# Mutating a nanobody against an anti-sigma factor antagonist

The target was an anti-sigma factor antagonist from Streptosporangiales.

Target sequence: MYVQEVADLDVEVERGGPRARVHVIGELDKLTAPLLKESLTALFAEGRVDVVVDASLLDFCDSSGLWALVEHQRRVSAHAGSLTLVGVHGVLERVLEVTGLKAVFDGVVLA

Starting nanobody: QVQLVESGGGMVQPGGSLRLSCAASGFTVSDYLMSWVRRAPGKGPEWVSYIFDDEGHTLYADSVKGRFTISRDNAKNTLYLQMNSLKPEDTALYYCARLDDDGSLLAYWGQGTQVTVSS

Computed backbone of the complex, before any changes:
């Protein structure tokens, strides 16, 4: 029974460029972070270690969401890759500022 | 009410060790992103270590990696920072912080505990 599974996050992946572009749409939290982790892990398994996460349509991000992003940056960085955040605004922008974790990512571009 | 009380600071020689404690009340430490932050004389805050509420994953600033270890004891509702191989540049007032994950500036801080490393 999927009592707690709510489709509050869509993850859309564009593979056609030199870097994979991952659109995160909706709310990234403890319940939805596995959806993002699954997509990012699939890209890593395909050898795609240069990733752009597009947060233009991201409405919410908590510490679980933040960890999912940090964890993957550490993974791709260990394999000479990169993870850049673009379209950063709202809650994610504030969380990165308050935590000081902006410096963890290979680039952060505000919306 | 949220309260954080830091302790365990002191004066040590370079190469020495200290263990800082942060006793928390009014919330459960394992439910929040927790951090140690330091302020050296005349400088702004430097975030030195984090422990995430999800499975307790940790991060460290490059300046302290391999020397500092953040941990928590959920039974005592207490956050720790084990500091080894201390250097004069580690001299600072150390705070523990609870970070609200909604991106606001609603970080809760204790009073701080002073660490002084001098030759």
């Amino acid at each position: 029974m999927y009592v707690q599974e709510v489709a509050d996050l869509d993850v859309e992946v564009e593979r056609g460029g030199p870097r994979a572009r991952v659109h995160v749409i909706g709310e990234l939290d403890k319940l939805t972070a596995p959806l993002l982790k699954e997509s990012l892990t699939a890209l890593f398994a395909e050898g795609r270690v240069d990733v752009v996460v597009d947060a233009s349509l991201l409405d919410f991000c908590d510490s679980s969401g933040l960890w999912a992003l940090v964890e993957h940056q550490r993974r791709v960085s260990a394999h000479a890759g990169s993870l850049t955040l673009v379209g950063v605004h709202g809650v994610l922008e504030r969380v990165l500022e308050v935590t000081g974790l902006k410096a963890v990512f290979d680039g952060v571009v505000l919306a | 009410q949220v309260q954080l009380v830091e302790s365990g600071g002191g004066m040590v020689q370079p190469g020495g060790s200290l263990r800082l404690s942060c006793a928390a009340s009014g919330f459960t430490v394992s439910d929040y992103l927790m951090s140690w932050v330091r302020r050296a004389p005349g400088k702004g805050p430097e975030w030195v270590s984090y422990i995430f509420d999800d499975e307790g994953h940790t991060l460290y600033a490059d300046s302290v990696k391999g020397r500092f270890t953040i941990s928590r004891d959920n039974a005592k509702n207490t956050l720790y920072l084990q500091m080894n191989s201390l250097k004069p540049e580690d001299t600072a007032l150390y705070y523990c912080a609870r970070l609200d994950d909604d991106g606001s500036l609603l970080a809760y801080w204790g009073q701080g505990t002073q660490v002084t490393v001098s030759s």

The site was mostly helical. It offered a largely nonpolar surface (L66, W67, V70, V91, V95, V98, T99, L101 and V104), along with S63, S64, R74 and R94, while loops supplied K30, F60, D62 and G100. Residues are numbered sequentially along each chain, not by an antibody scheme.

Every interface was generated by a model, and its effect on binding was computed rather than measured. Each round made one mutation in the running best, initially the starting nanobody, and only improvements were carried forward.

## Round 1: H57→P

The binder's H57, in CDR2, lay against target W67 and hydrogen-bonded to it. Proline was predicted to diminish binding and was dropped. It could not be placed reliably, but it probably lost the ring's contact and may have strained the loop.

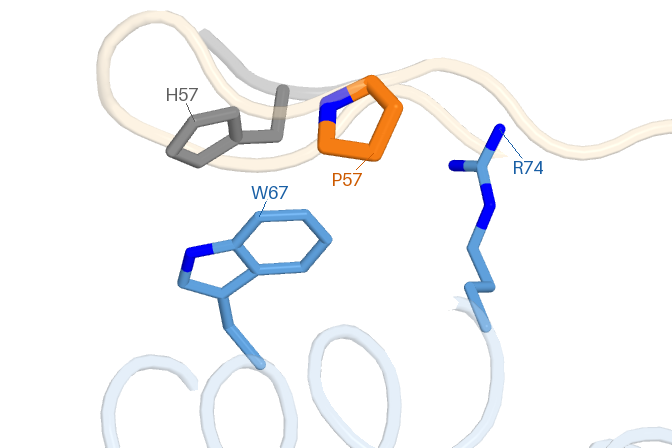
H57→P near target W67 and R74, with the old side chain gray, the new one orange and target residues blue. The close-ups each come from a single predicted structure, whose polar contacts are dashed; some don't hold up in repeat predictions, and the text doesn't count them.

## Round 2: H57→I

Isoleucine next replaced the same histidine beside target W67. This mutation was predicted to diminish binding greatly, and H57 stayed. The new geometry was uncertain, though the result suggests that a branched, nonpolar group could not stand in for a flat, polar ring.

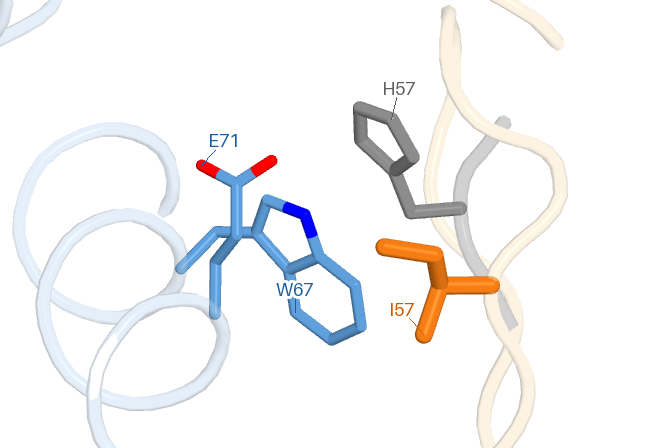
H57→I with target W67 and E71.

## Round 3: G103→V

G103 in CDR3 had no consistent target contact. Valine was predicted to leave binding about the same and was not adopted. It only grazed target V91 and R94, apparently too lightly to matter.

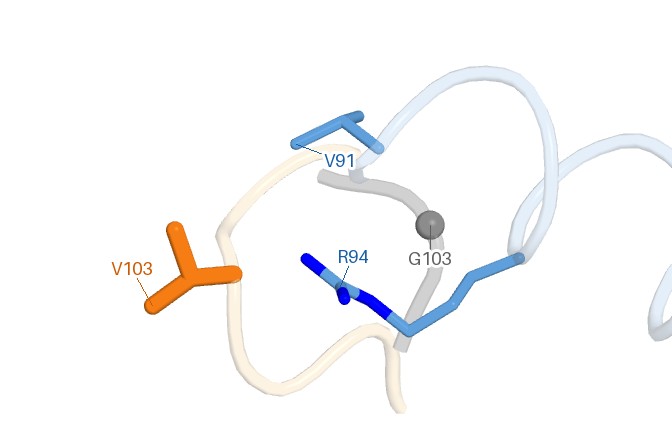
G103→V near target V91 and R94, with the old binder overlaid on the new pose.

## Round 4: F52→Y

F52 in CDR2 rested against target L66 and W67. Tyrosine, which adds only a hydroxyl, was predicted to diminish binding and was rejected. No dependable pose emerged, but burying a polar group among nonpolar neighbors could have been costly.

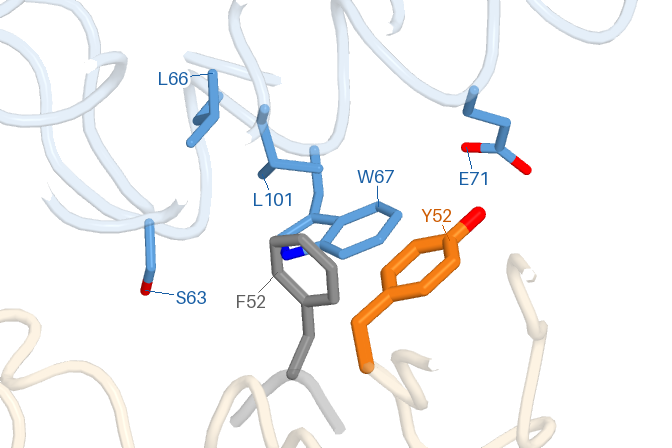
F52→Y among target S63, L66, W67, E71 and L101.

## Round 5: L105→A

L105 in CDR3 just brushed target V98. Alanine was predicted to boost binding and entered the running best. A105 sat against target R94, and binder L33 gained contact with target T99. The smaller side chain may have let the loop settle closer to the helix.

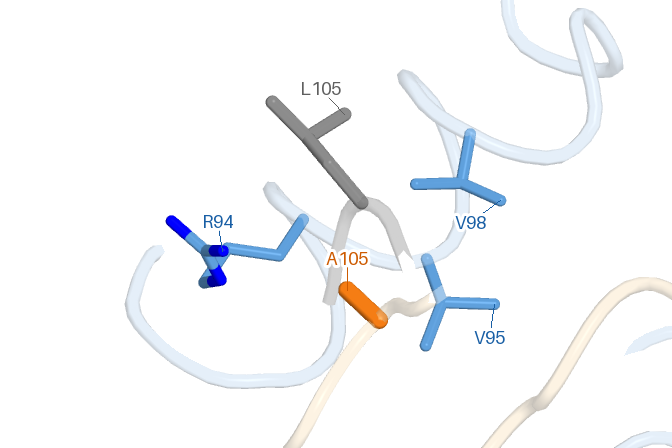
L105→A near target R94, V95 and V98, with the old binder overlaid on the new pose.

## Round 6: A107→L

A107 in CDR3 scarcely reached target V98. Lengthening it to leucine was predicted to boost binding, so this mutation was carried forward alongside A105.

L107 packed against V98, as did framework W47, while A105 added contact with target V95. Binder L33 lost its contact with T99. Leucine plausibly filled space beside V98, shielding more of that nonpolar side chain from water.

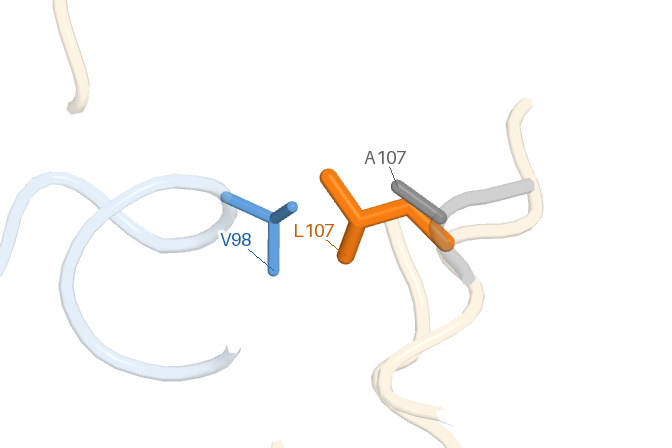
A107→L beside target V98.

## Round 7: G103→F

In the running best, G103 now skimmed target F60 and V91. Phenylalanine was predicted to diminish binding sharply and was discarded.

The ring reached target D62, S63, L66 and V95, but binder W47, L59 and A105 lost their respective contacts with V98, R74 and V95. Making room for it probably displaced the binder, showing how a local gain can come at the expense of the wider interface.

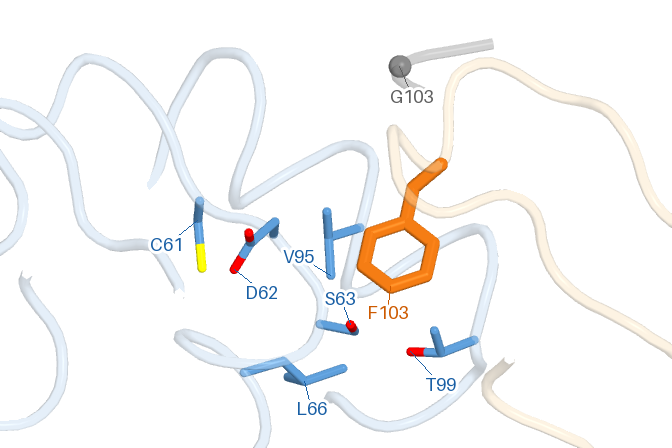
G103→F near target D62, S63, L66 and V95, with the old binder overlaid on the new pose.

## Round 8: A105→K

Binder A105 nestled against target R94 and V95. Lysine was predicted to diminish binding, so alanine remained. K105 found no lasting partner, although binder L106 picked up R94 and V98, and W47 hydrogen-bonded to the V98 backbone. A long, positive side chain likely fitted poorly in a close space beside an arginine.

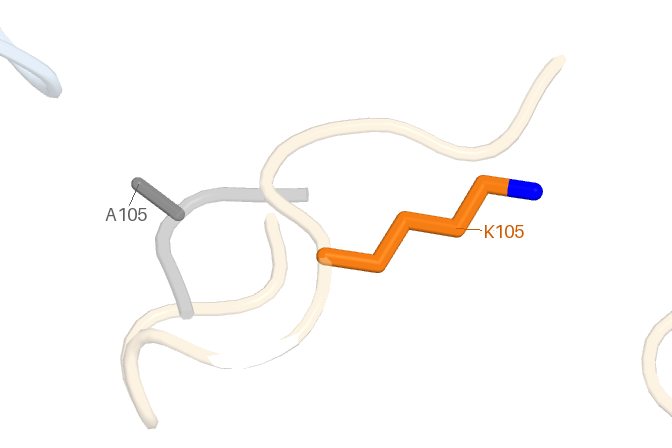
A105→K with the old binder overlaid on the new pose and no target residue near enough to draw.

## Round 9: L59→W

L59 in CDR2 contacted target V70 and R74. Tryptophan was predicted to diminish binding severely and was not kept. It met target V104 instead, which suggests that the large ring could not fit where leucine had.

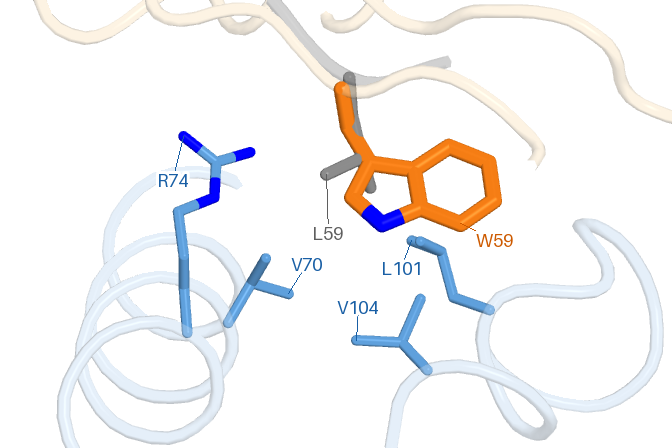
L59→W with target V70, R74, L101 and V104.

## Round 10: D53→L

D53 in CDR2 formed a hydrogen bond with target S63. Leucine was predicted to boost binding and joined A105 and L107 in the running best.

L53 packed against S63 without that bond. Stripping water from a charged group is costly, and the aspartate's hydrogen bond may not have repaid that cost. Removing a negative charge from the neighborhood of target D62 may also have helped.

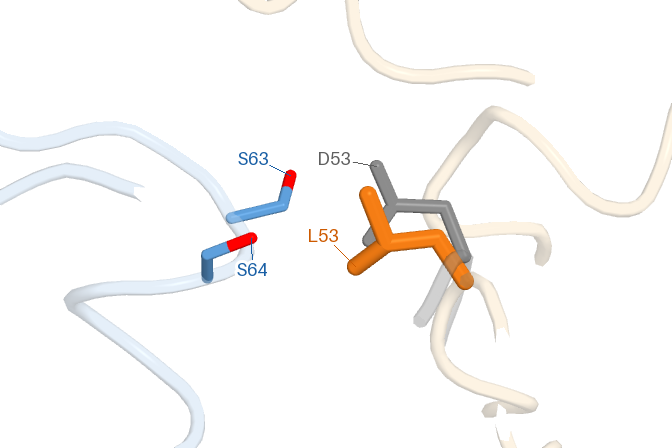
D53→L beside target S63 and S64.

## Round 11: G103→E

By now the backbone of binder G103 was hydrogen-bonded to target R94. Glutamate was predicted to diminish binding greatly, and glycine stayed. E103 lay against target V91 without the backbone bond, and binder A105 lost V95. Since valine had been tolerated in an earlier design, the loop may have had room for a compact side chain but not a longer one.

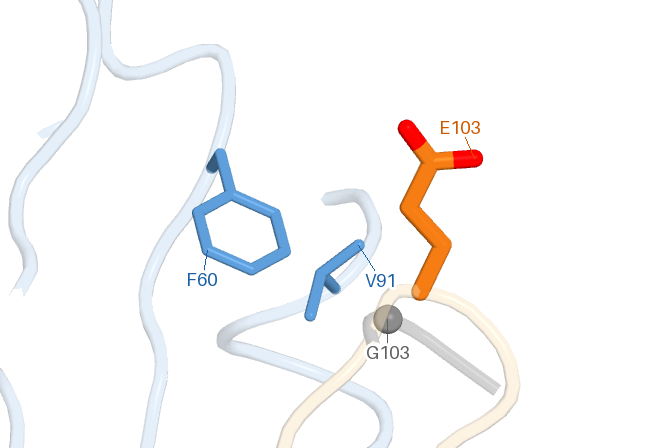
G103→E near target F60 and V91.

## Round 12: E55→G

E55 in CDR2 made no persistent contact with the target. Glycine was predicted to diminish binding and was set aside. It had no steady partner either, so the contacts did not explain the result. Added loop flexibility was one possible cause.

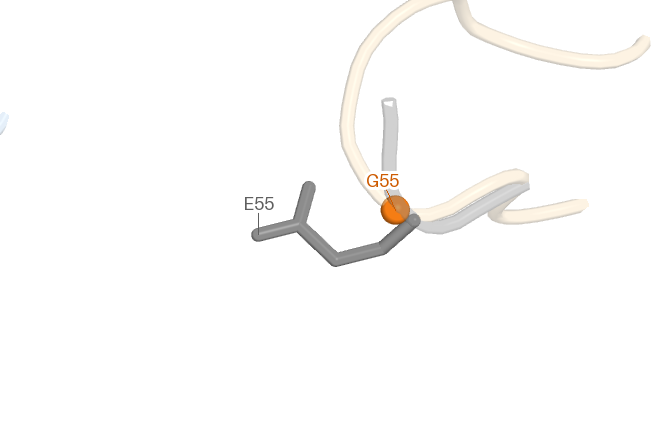
E55→G, with no target residue close enough to show.

## Round 13: D102→I

D102 in CDR3 lightly touched target F60. Isoleucine was predicted to diminish binding steeply and was rejected. It touched F60 just as lightly, while binder D101 lost both its packing and its like-charge proximity to target D62. The loop may have shifted, but these changes did not readily explain so large an effect.

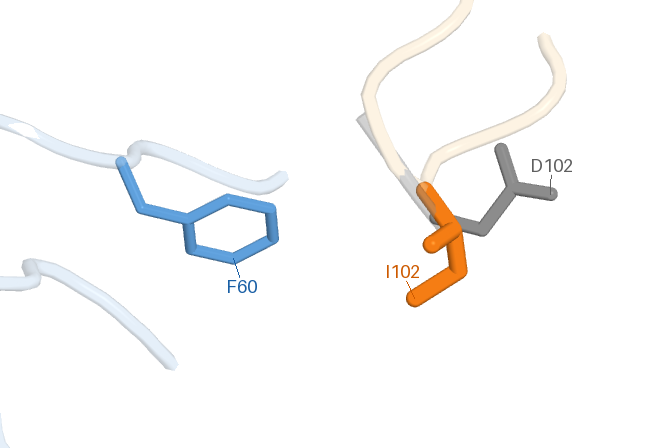
D102→I beside target F60.

## Round 14: L106→D

L106 in CDR3 had no regular partner on the target. With aspartate, predicted binding was essentially unchanged, and the running best kept leucine. D106 likewise made no steady contact, which may explain the tolerance. Elsewhere, binder D54 exchanged a salt bridge to target K30 for packing and a hydrogen bond with S64, and W47 lost target G100.

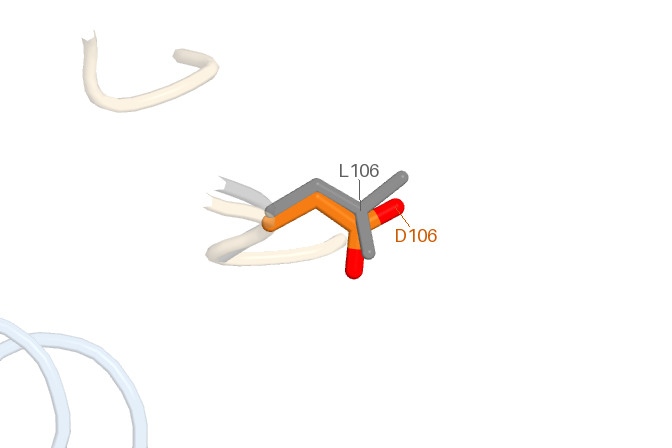
L106→D, with no target residue within drawing range.

## Round 15: F52→R

Binder F52 was at this point packed against target W67. Arginine was predicted to diminish binding greatly and was dropped. Its placement was unresolved, but a flexible, charged chain was probably a poor substitute for a nonpolar ring.

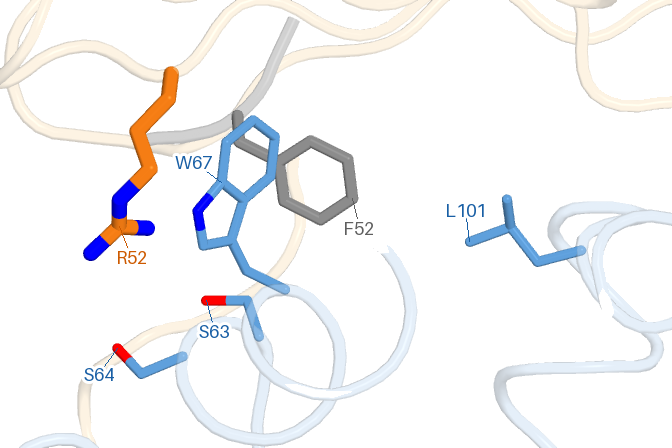
F52→R among target S63, S64, W67 and L101.

## Round 16: D101→H

D101 in CDR3 hydrogen-bonded to both the backbone and side chain of target S63, and packed against S63 and the similarly charged D62. Histidine was predicted to diminish binding sharply, so aspartate stayed. H101 made only glancing contact with F60, D62 and S63. The lost hydrogen bonds apparently outweighed any relief from charge repulsion.

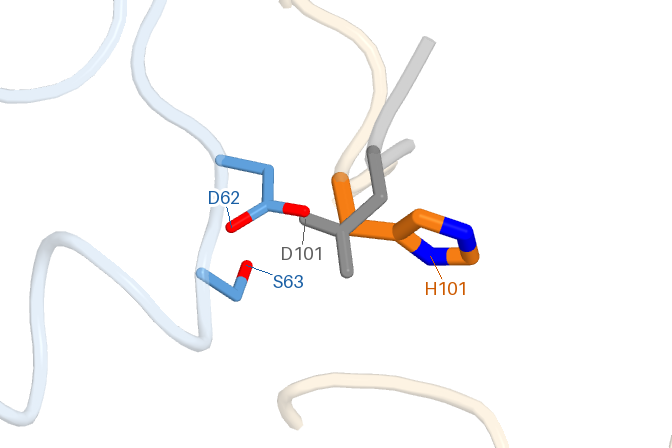
D101→H beside target D62 and S63.

## Round 17: L53→H

Binder L53 rested on target S63. Histidine was predicted to diminish binding and was not retained. It restored a hydrogen bond to S63, which binder L33 also contacted, while D54 traded its K30 salt bridge for a hydrogen bond to target S64. Both aspartate and histidine had now fared worse than leucine, suggesting that nonpolar packing suited this position better than hydrogen bonding.

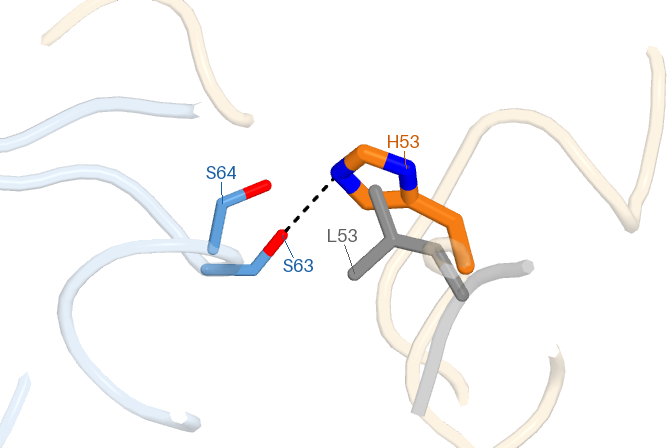
L53→H beside target S63 and S64.

## Round 18: F52→L

Leucine replaced the binder's F52 ring against target W67. This was predicted to diminish binding greatly, and phenylalanine remained.

L52 still met W67, and binder L53 gained S64. However, the backbone bond to target R94 passed from binder G103 to S104, D54 lost its salt bridge to K30, and A105 lost V95. The ring's shape may have helped to seat both loops.

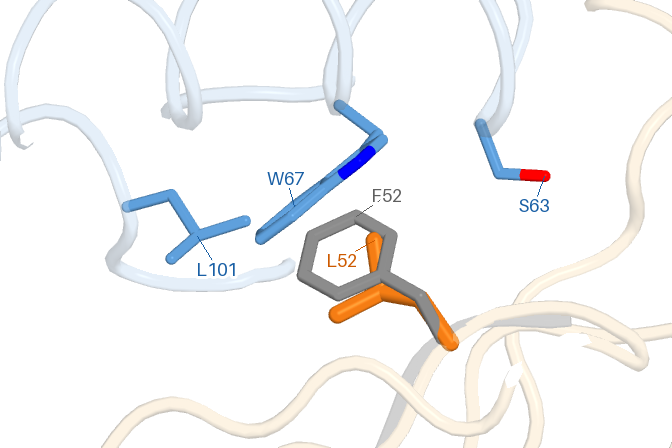
F52→L with target S63, W67 and L101.

## The final design

The best design carried L105→A, A107→L and D53→L. It was predicted to bind far better than the starting nanobody, with moderate confidence in the modelled interface.

Final sequence: QVQLVESGGGMVQPGGSLRLSCAASGFTVSDYLMSWVRRAPGKGPEWVSYIFLDEGHTLYADSVKGRFTISRDNAKNTLYLQMNSLKPEDTALYYCARLDDDGSALLYWGQGTQVTVSS

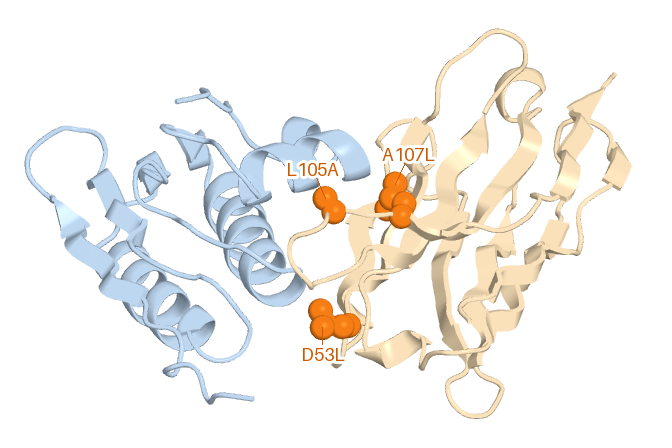
The final complex, with the target pale blue, the binder pale orange and the mutated side chains L53, A105 and L107 as orange spheres.

## What this target wants from a binder

In CDR2, the predictions favored phenylalanine at 52 and histidine at 57 against target W67, leucine at 59 against V70 and R74, and leucine at 53 against S63. In CDR3, they favored aspartate at 101 for its hydrogen bonds to S63, small residues at 103 and 105 near R94, and leucine at 107 to cover V98.

Binder W47, Y50 and L99 supplied further packing along target V98 to L101, with Y50 also hydrogen-bonding to the T99 backbone. Binder D54 paired with K30, and the T58 backbone bonded to R74. These positions were never mutated, so their preferences remained untested.

The predictions argued against replacing binder F52, H57 or D101, against long or bulky side chains at 103 and 105, and against tryptophan at 59. They also favored keeping E55 and D102, even though neither made much contact with the target.